Side-chain requirements for a nanobody directed against a DUF6497 family protein

A binder for this site had to cover aromatic side chains while accommodating nearby carboxylates, which are costly to remove from water without a polar partner. The target, a DUF6497 family protein from Roseobacteraceae, presented both kinds of group across a helical stretch, neighbouring strands and a terminal loop. All structures described here were generated by a model, and the effects on binding were predicted by scoring them rather than measured.

Target sequence: MSSALANPLPVDLPSGQDVSLQEVLLDEGTGELWVRFRFLAPQIARDAALISYEQAAPDMDYLCQTLALAYLRQHDLDPSRVVISLADRDVAFGQMDASATQFFESYRPDGDSCIWEAF

Starting nanobody (VHH) sequence: EVQLVESGGGLVQAGESLRLSCAASGSTDGIIVMGWYRQPPGKQREGVAAINFRDRLSYAESVKGRFAISKANAKNTVYLQMNSLRPEDTAVYYCKVTKGFDAYWGQGTQVTVSS

Predicted structure:
Amino acid sequence: MSSALANPLPVDLPSGQDVSLQEVLLDEGTGELWVRFRFLAPQIARDAALISYEQAAPDMDYLCQTLALAYLRQHDLDPSRVVISLADRDVAFGQMDASATQFFESYRPDGDSCIWEAF
Amino acid sequence: EVQLVESGGGLVQAGESLRLSCAASGSTDGIIVMGWYRQPPGKQREGVAAINFRDRLSYAESVKGRFAISKANAKNTVYLQMNSLRPEDTAVYYCKVTKGFDAYWGQGTQVTVSS
Repeated sequence: MSSALANPLPVDLPSGQDVSLQEVLLDEGTGELWVRFRFLAPQIARDAALISYEQAAPDMDYLCQTLALAYLRQHDLDPSRVVISLADRDVAFGQMDASATQFFESYRPDGDSCIWEAF
Repeated sequence: EVQLVESGGGLVQAGESLRLSCAASGSTDGIIVMGWYRQPPGKQREGVAAINFRDRLSYAESVKGRFAISKANAKNTVYLQMNSLRPEDTAVYYCKVTKGFDAYWGQGTQVTVSS
């Protein structure tokens, strides 16, 4: 099985993995605007054992700080939350796939910073 | 399996301080988040403070500036320093640890703040 991405982002992530942007969702399901940046990241797959959550967490921080904040400024968005998610395969938002590996983190955008939000 | 032991709760007067401790033992490799939740009387459990393995901090708005979370990595222990306590802070405080996709909870410690 190939782990290569068709359109990898031209960025140097802390883990060294390649990712591609799957989609950006504007989600108001909670009554507030959340912007979800969903990435394909084949190397986080459990059966590949190449990139663990601990190695991927800095990548998600980086993606929020760089790509996500730039997107918000470009599109004049003011969400209460940014969510960065990585999935090892194409999983539609809201669908369950027990064989897929997914990592994600939530942030509060604050000017030019992403503040990690555990809650 | 991760076992969590909380300590430091008690009865105090408004304006006073308490320090909670939570020691994690067992299979502690791979812990990514350690933190505190609380359950006020008659209310749902709510997040208070958390620290991740990269030392990023998260606080509930109601406790910012009064509470401080910290950890002692060599001891797998997380602390919650609670200053300027208010009657509204009365709750059972729970330690929570996330390892992989699993969450582990302590038994809880009572904090009571009288006016």

Residues are numbered sequentially along each chain, without an antibody numbering scheme. In the starting complex, binder residues Val33, Ala50, Asn52, Arg56 and Ser58 surrounded target Trp116. The binder's Ile32, Phe53 and Arg54 met the helical stretch, and its framework Tyr37 lay against target Phe119. Each variant carried one substitution and was compared with the incumbent, the best design up to that point.

1. Phe101→Asn replaced a CDR3 ring that had rested against target Phe103. Predicted affinity rose, and the variant became the incumbent. Asn101 made no persistent contact with the target, so the contacts did not explain the gain. A small polar residue may simply have suited this loop better, and the aromatic contact was evidently dispensable.

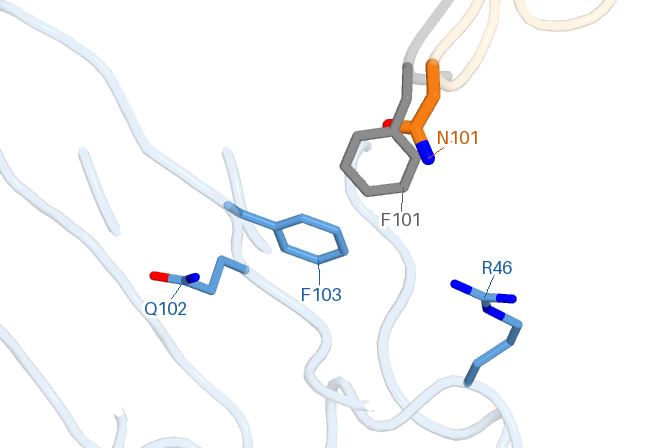
Phe101→Asn, with the old side chain in gray, the new one in orange, and target Arg46, Gln102 and Phe103 in blue. Only one of the repeated predictions is pictured each time, with dashes for its possible hydrogen bonds; the text follows the consensus of the predictions, so the two can differ.

2. Leu57→Ile moved the branch point of a CDR2 side chain that only grazed target Trp116. The score did not separate the two designs, and the incumbent was kept. Ile57 remained just as peripheral. Binder Ser58 gained a hydrogen bond to the backbone of target Trp116 and a contact with Phe119, without evident benefit.

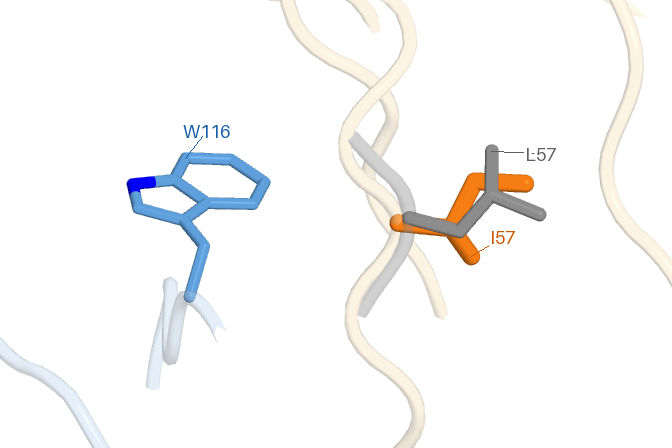
Leu57→Ile beside target Trp116.

3. Leu57→Glu put a negative charge at the same position, where leucine had made marginal contact with target Trp116. Predicted affinity was essentially unchanged, so leucine stayed. Glutamate also scarcely reached the tryptophan, which suggested that the charge could remain in solvent.

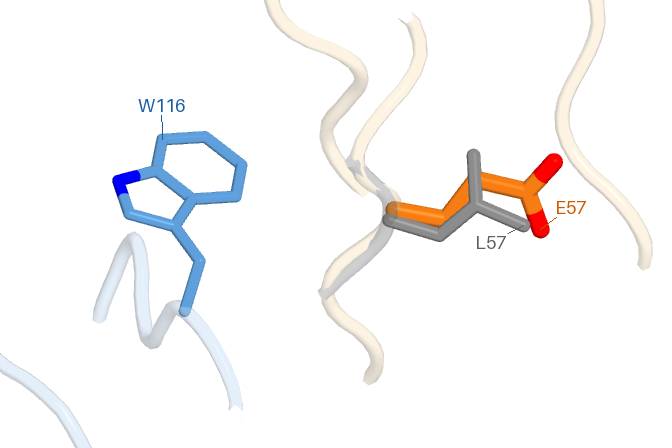
Leu57→Glu, shown with target Trp116.

4. In CDR1, Ile32→Leu reshaped a side chain that lay against target Tyr53 in the incumbent. This variant was superior by the score and was carried forward. Leu32 contacted both Tyr53 and Glu54 of the target. Since the two isomers are similar in size and hydrophobicity, the gain probably came from shape, with the more distant branch fitting the helical surface better.

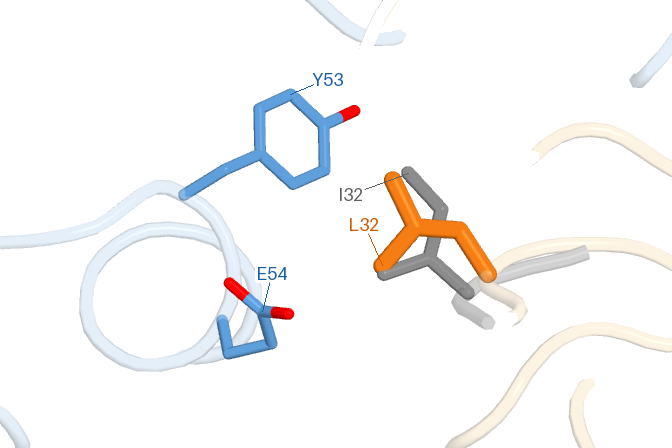
Ile32→Leu with target Tyr53 and Glu54.

5. Asn52→Ser shortened a CDR2 residue that sat against target Trp116. Predicted affinity fell sharply, and the substitution was discarded. Ser52 still touched the tryptophan, but binder Tyr37 lost its contact with target Phe119. The asparagine amide may have supported a local geometry on which more distant packing depended.

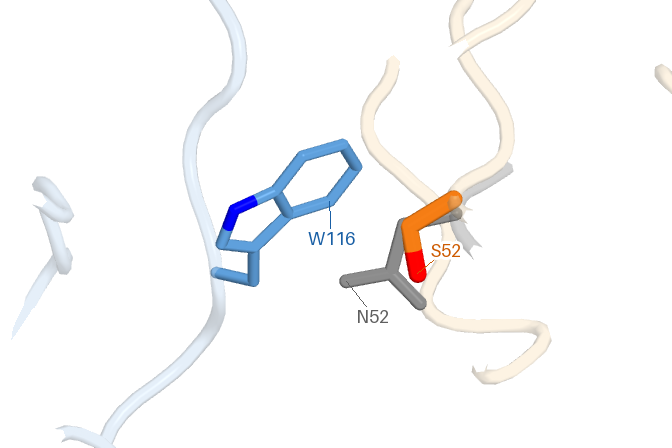
Asn52→Ser next to target Trp116.

6. Asn52→Arg exchanged the same compact neighbour of target Trp116 for a long, cationic one. The variant was expected to be a far weaker binder, and asparagine was retained. Arg52 contacted target Ala57 and Trp116 and formed salt bridges with Asp61 and Glu105, while binder Arg54 lost its own bridge to Asp61. The new ion pairs apparently could not compensate for disturbing an arrangement suited to asparagine.

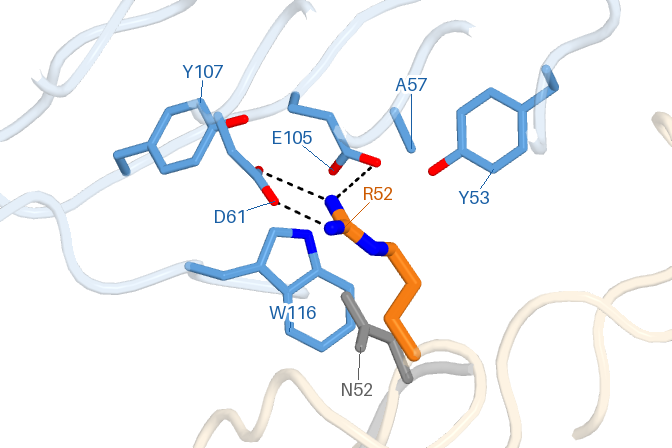
Asn52→Arg among target Tyr53, Ala57, Asp61, Glu105, Tyr107 and Trp116.

7. Leu57→Phe introduced a ring where leucine had brushed target Ile115 and Trp116. The variant scored about level with the incumbent, which remained in place. Phe57 made the same faint contacts. Binder Arg54 gained packing against target Ala57 and Asp61 and a salt bridge with Glu105, although these additions brought no net advantage.

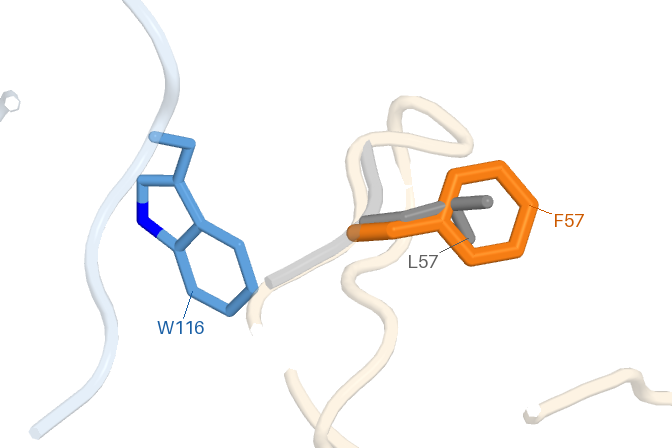
Leu57→Phe alongside target Trp116.

8. Val33→Ser placed a small hydroxyl side chain at a CDR1 position that had packed against target Trp116. The substitution was predicted to destabilize the complex and was not kept. Ser33 hardly reached the tryptophan, so the likely cost was the loss of nonpolar surface that valine had offered to the indole.

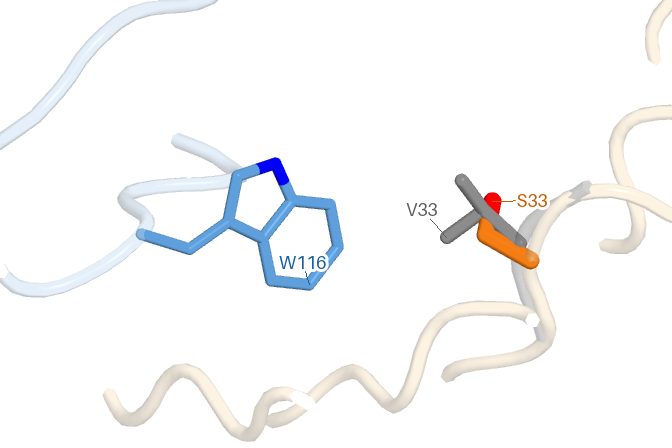
Val33→Ser with target Trp116.

9. Leu57→Val trimmed the side chain that skirted target Ile115 and Trp116. No appreciable change in affinity was predicted, and the incumbent stood. Val57 kept only a slight contact with Trp116, which implied that the touch on Ile115 had contributed little.

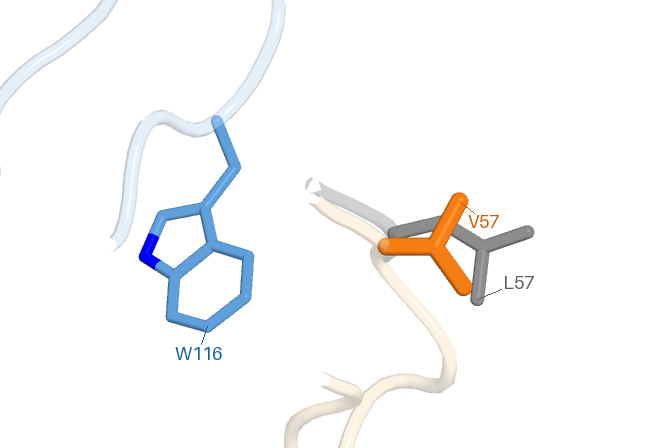
Leu57→Val near target Trp116.

10. Ser58→Lys altered a CDR2 residue that hydrogen-bonded to the backbone of target Trp116 and Ala118 and lay against both, as well as Glu117. The variant was far inferior by the score and was rejected. It could not be placed reliably on the target, so no new contacts could be assigned. A long, charged side chain plausibly could not fit where serine had approached the main chain so closely.

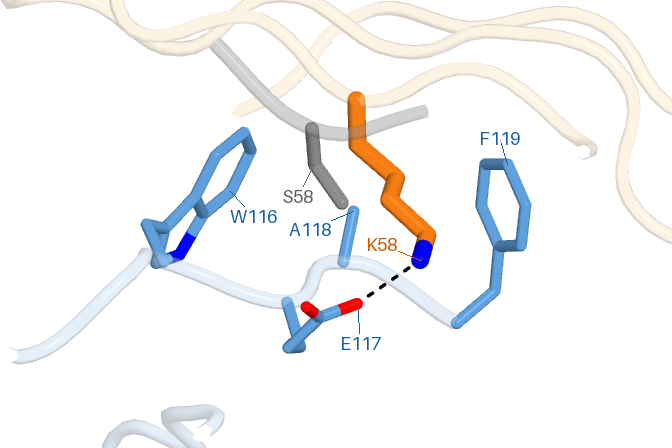
Ser58→Lys, shown with target Trp116, Glu117, Ala118 and Phe119.

11. Phe53→Tyr added a hydroxyl to the CDR2 ring that rested on target Glu54 and Ala57. A large fall in predicted affinity followed, and phenylalanine was kept. Tyr53 stayed against Glu54 and hydrogen-bonded to its backbone, but lost Ala57; binder Ser58 also gained a hydrogen bond to target Glu117. The hydroxyl probably shifted the ring from a close nonpolar fit that was worth more than the added bonds.

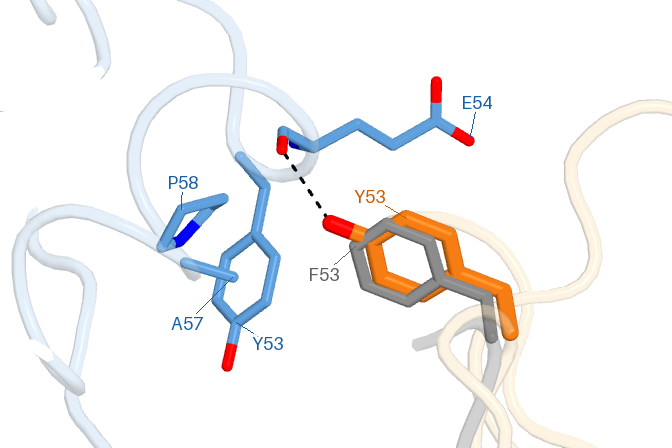
Phe53→Tyr with target Tyr53, Glu54, Ala57 and Pro58.

12. Phe53→Trp enlarged the same ring over target Glu54 and Ala57. This substitution was predicted to destabilize the complex severely, leaving the incumbent unchanged. Trp53 retained Glu54 but not Ala57, and binder Ser58 again bonded to target Glu117. The loss shared by both larger rings suggested that the surface at Ala57 was matched to an unsubstituted phenyl group.

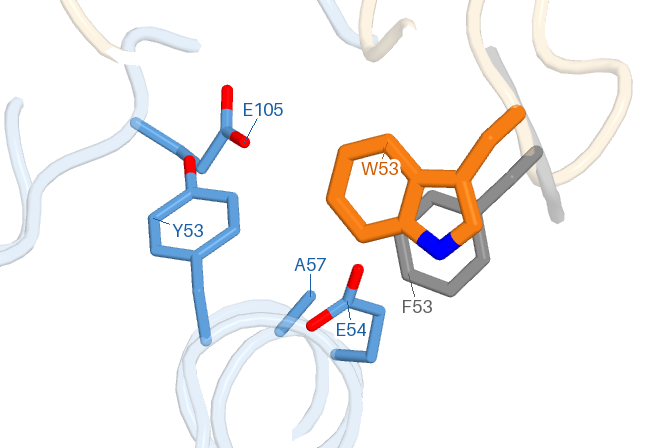
Phe53→Trp with target Tyr53, Glu54, Ala57 and Glu105.

13. Leu57→Met put a flexible thioether in place of the leucine at the fringe of target Ile115 and Trp116. The variant was expected to bind about as well as the incumbent and was not adopted. Met57 touched both residues just as lightly, consistent with a side chain that contributed little to the interface.

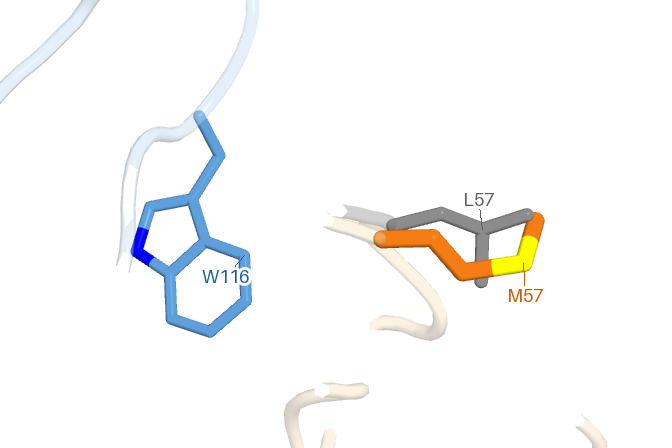
Leu57→Met beside target Trp116.

14. Leu32→Tyr brought an aromatic ring to the CDR1 position that contacted target Tyr53 and Glu54. The result was inferior by the score, so Leu32 was retained. Tyr32 had the same partners, and the contacts alone did not account for the decline. A bulky, planar ring may have followed the helical surface less well than leucine.

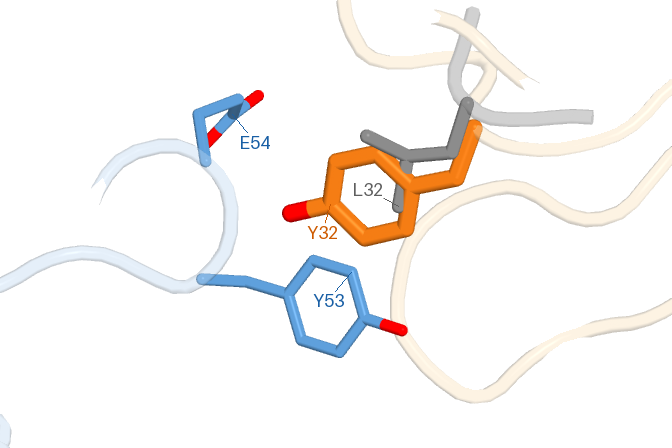
Leu32→Tyr with target Tyr53 and Glu54.

15. Arg56→Leu removed the charge from a CDR2 residue that formed a salt bridge with target Asp61 and lay against Trp116. The substitution was predicted to stabilize the complex, and this variant became the incumbent. Leu56 preserved the tryptophan contact, while binder Arg54 gained packing against target Ala57 and Asp61 and a salt bridge with Glu105. Leucine may have covered the indole at a lower desolvation cost and relieved repulsion between the two arginines. The Arg54 contacts were unlikely to be the whole explanation, having appeared without benefit in variant 7.

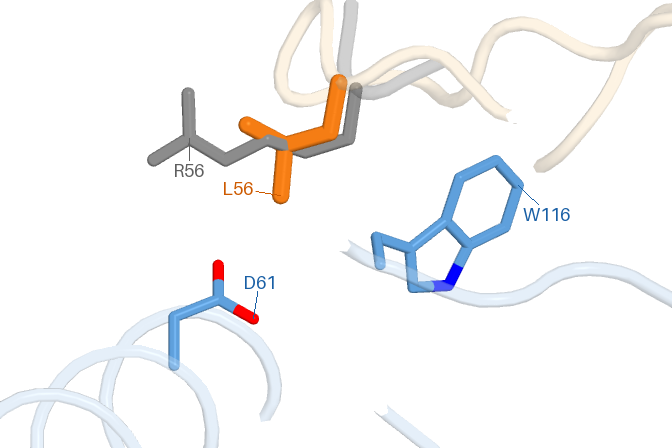
Arg56→Leu with target Asp61 and Trp116.

16. Tyr59→Phe deleted the hydroxyl of a CDR2 residue in glancing contact with target Phe119. Predicted affinity held roughly steady, and tyrosine stayed. Phe59 only skimmed target Arg108 and Phe119, suggesting that the hydroxyl mattered little at this edge of the site.

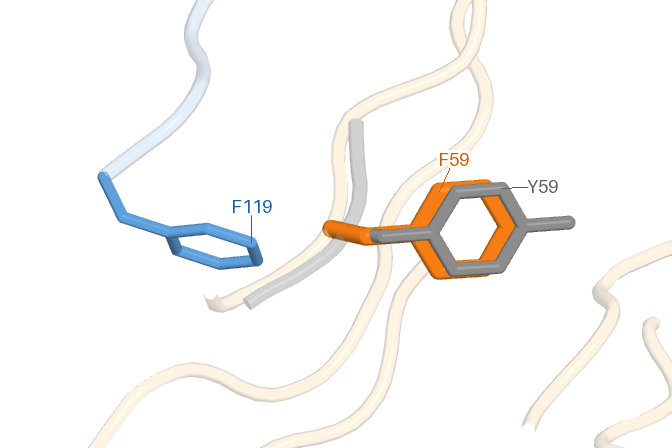
Tyr59→Phe near target Phe119.

17. Asn52→Val replaced the amide against target Trp116 with a branched hydrocarbon of similar size. The variant was expected to be a much weaker binder and was set aside. Modelling gave no dependable bound arrangement from which to read contacts. Together with the serine and arginine results, this suggested that the position required asparagine's particular combination of shape and polarity.

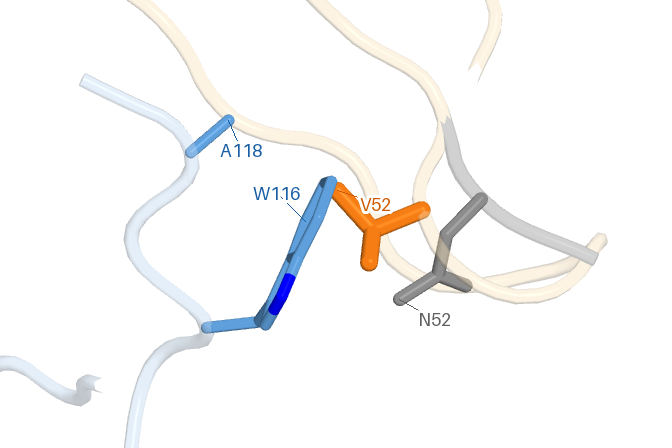
Asn52→Val, laid onto the earlier design's pose, with target Trp116 and Ala118.

The best design overall was variant 15, which combined Phe101→Asn, Ile32→Leu and Arg56→Leu. It was far superior to the starting nanobody by the score, and its interface was predicted with confidence.

Final sequence: EVQLVESGGGLVQAGESLRLSCAASGSTDGILVMGWYRQPPGKQREGVAAINFRDLLSYAESVKGRFAISKANAKNTVYLQMNSLRPEDTAVYYCKVTKGNDAYWGQGTQVTVSS

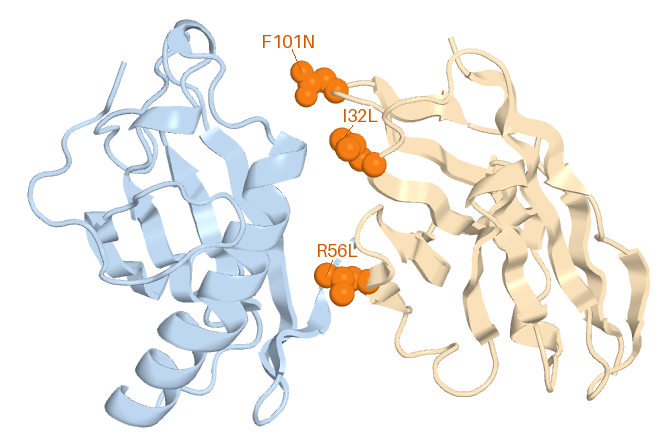
The whole final complex, with the target in pale blue, the binder in pale orange and the side chains that differ from the start as orange spheres.

The predictions favored a binder that enclosed target Trp116 with aliphatic side chains, namely Val33, Ala50 and Leu56, together with two small polar ones. Of these, Asn52 tolerated none of the replacements tried, and Ser58 hydrogen-bonded to the target backbone at Trp116 and Ala118. Binder Tyr37 and Ala50 extended the packing to target Phe119. Along the helical stretch, the preferred binder residues were Leu32 against target Tyr53 and Glu54, and Phe53 against target Glu54 and Ala57. Binder Arg54, which was never varied, paired with the target carboxylates Asp61 and Glu105.

Elsewhere in the binder, position 57 accepted every side chain tried, position 59 did not need its hydroxyl, and asparagine was preferred to phenylalanine at 101. The predictions argued against larger rings at 53, tyrosine at 32, serine at 33, lysine at 58, and arginine at 52 or 56. On this target they generally favored a close fit of shape over additional salt bridges or hydrogen bonds.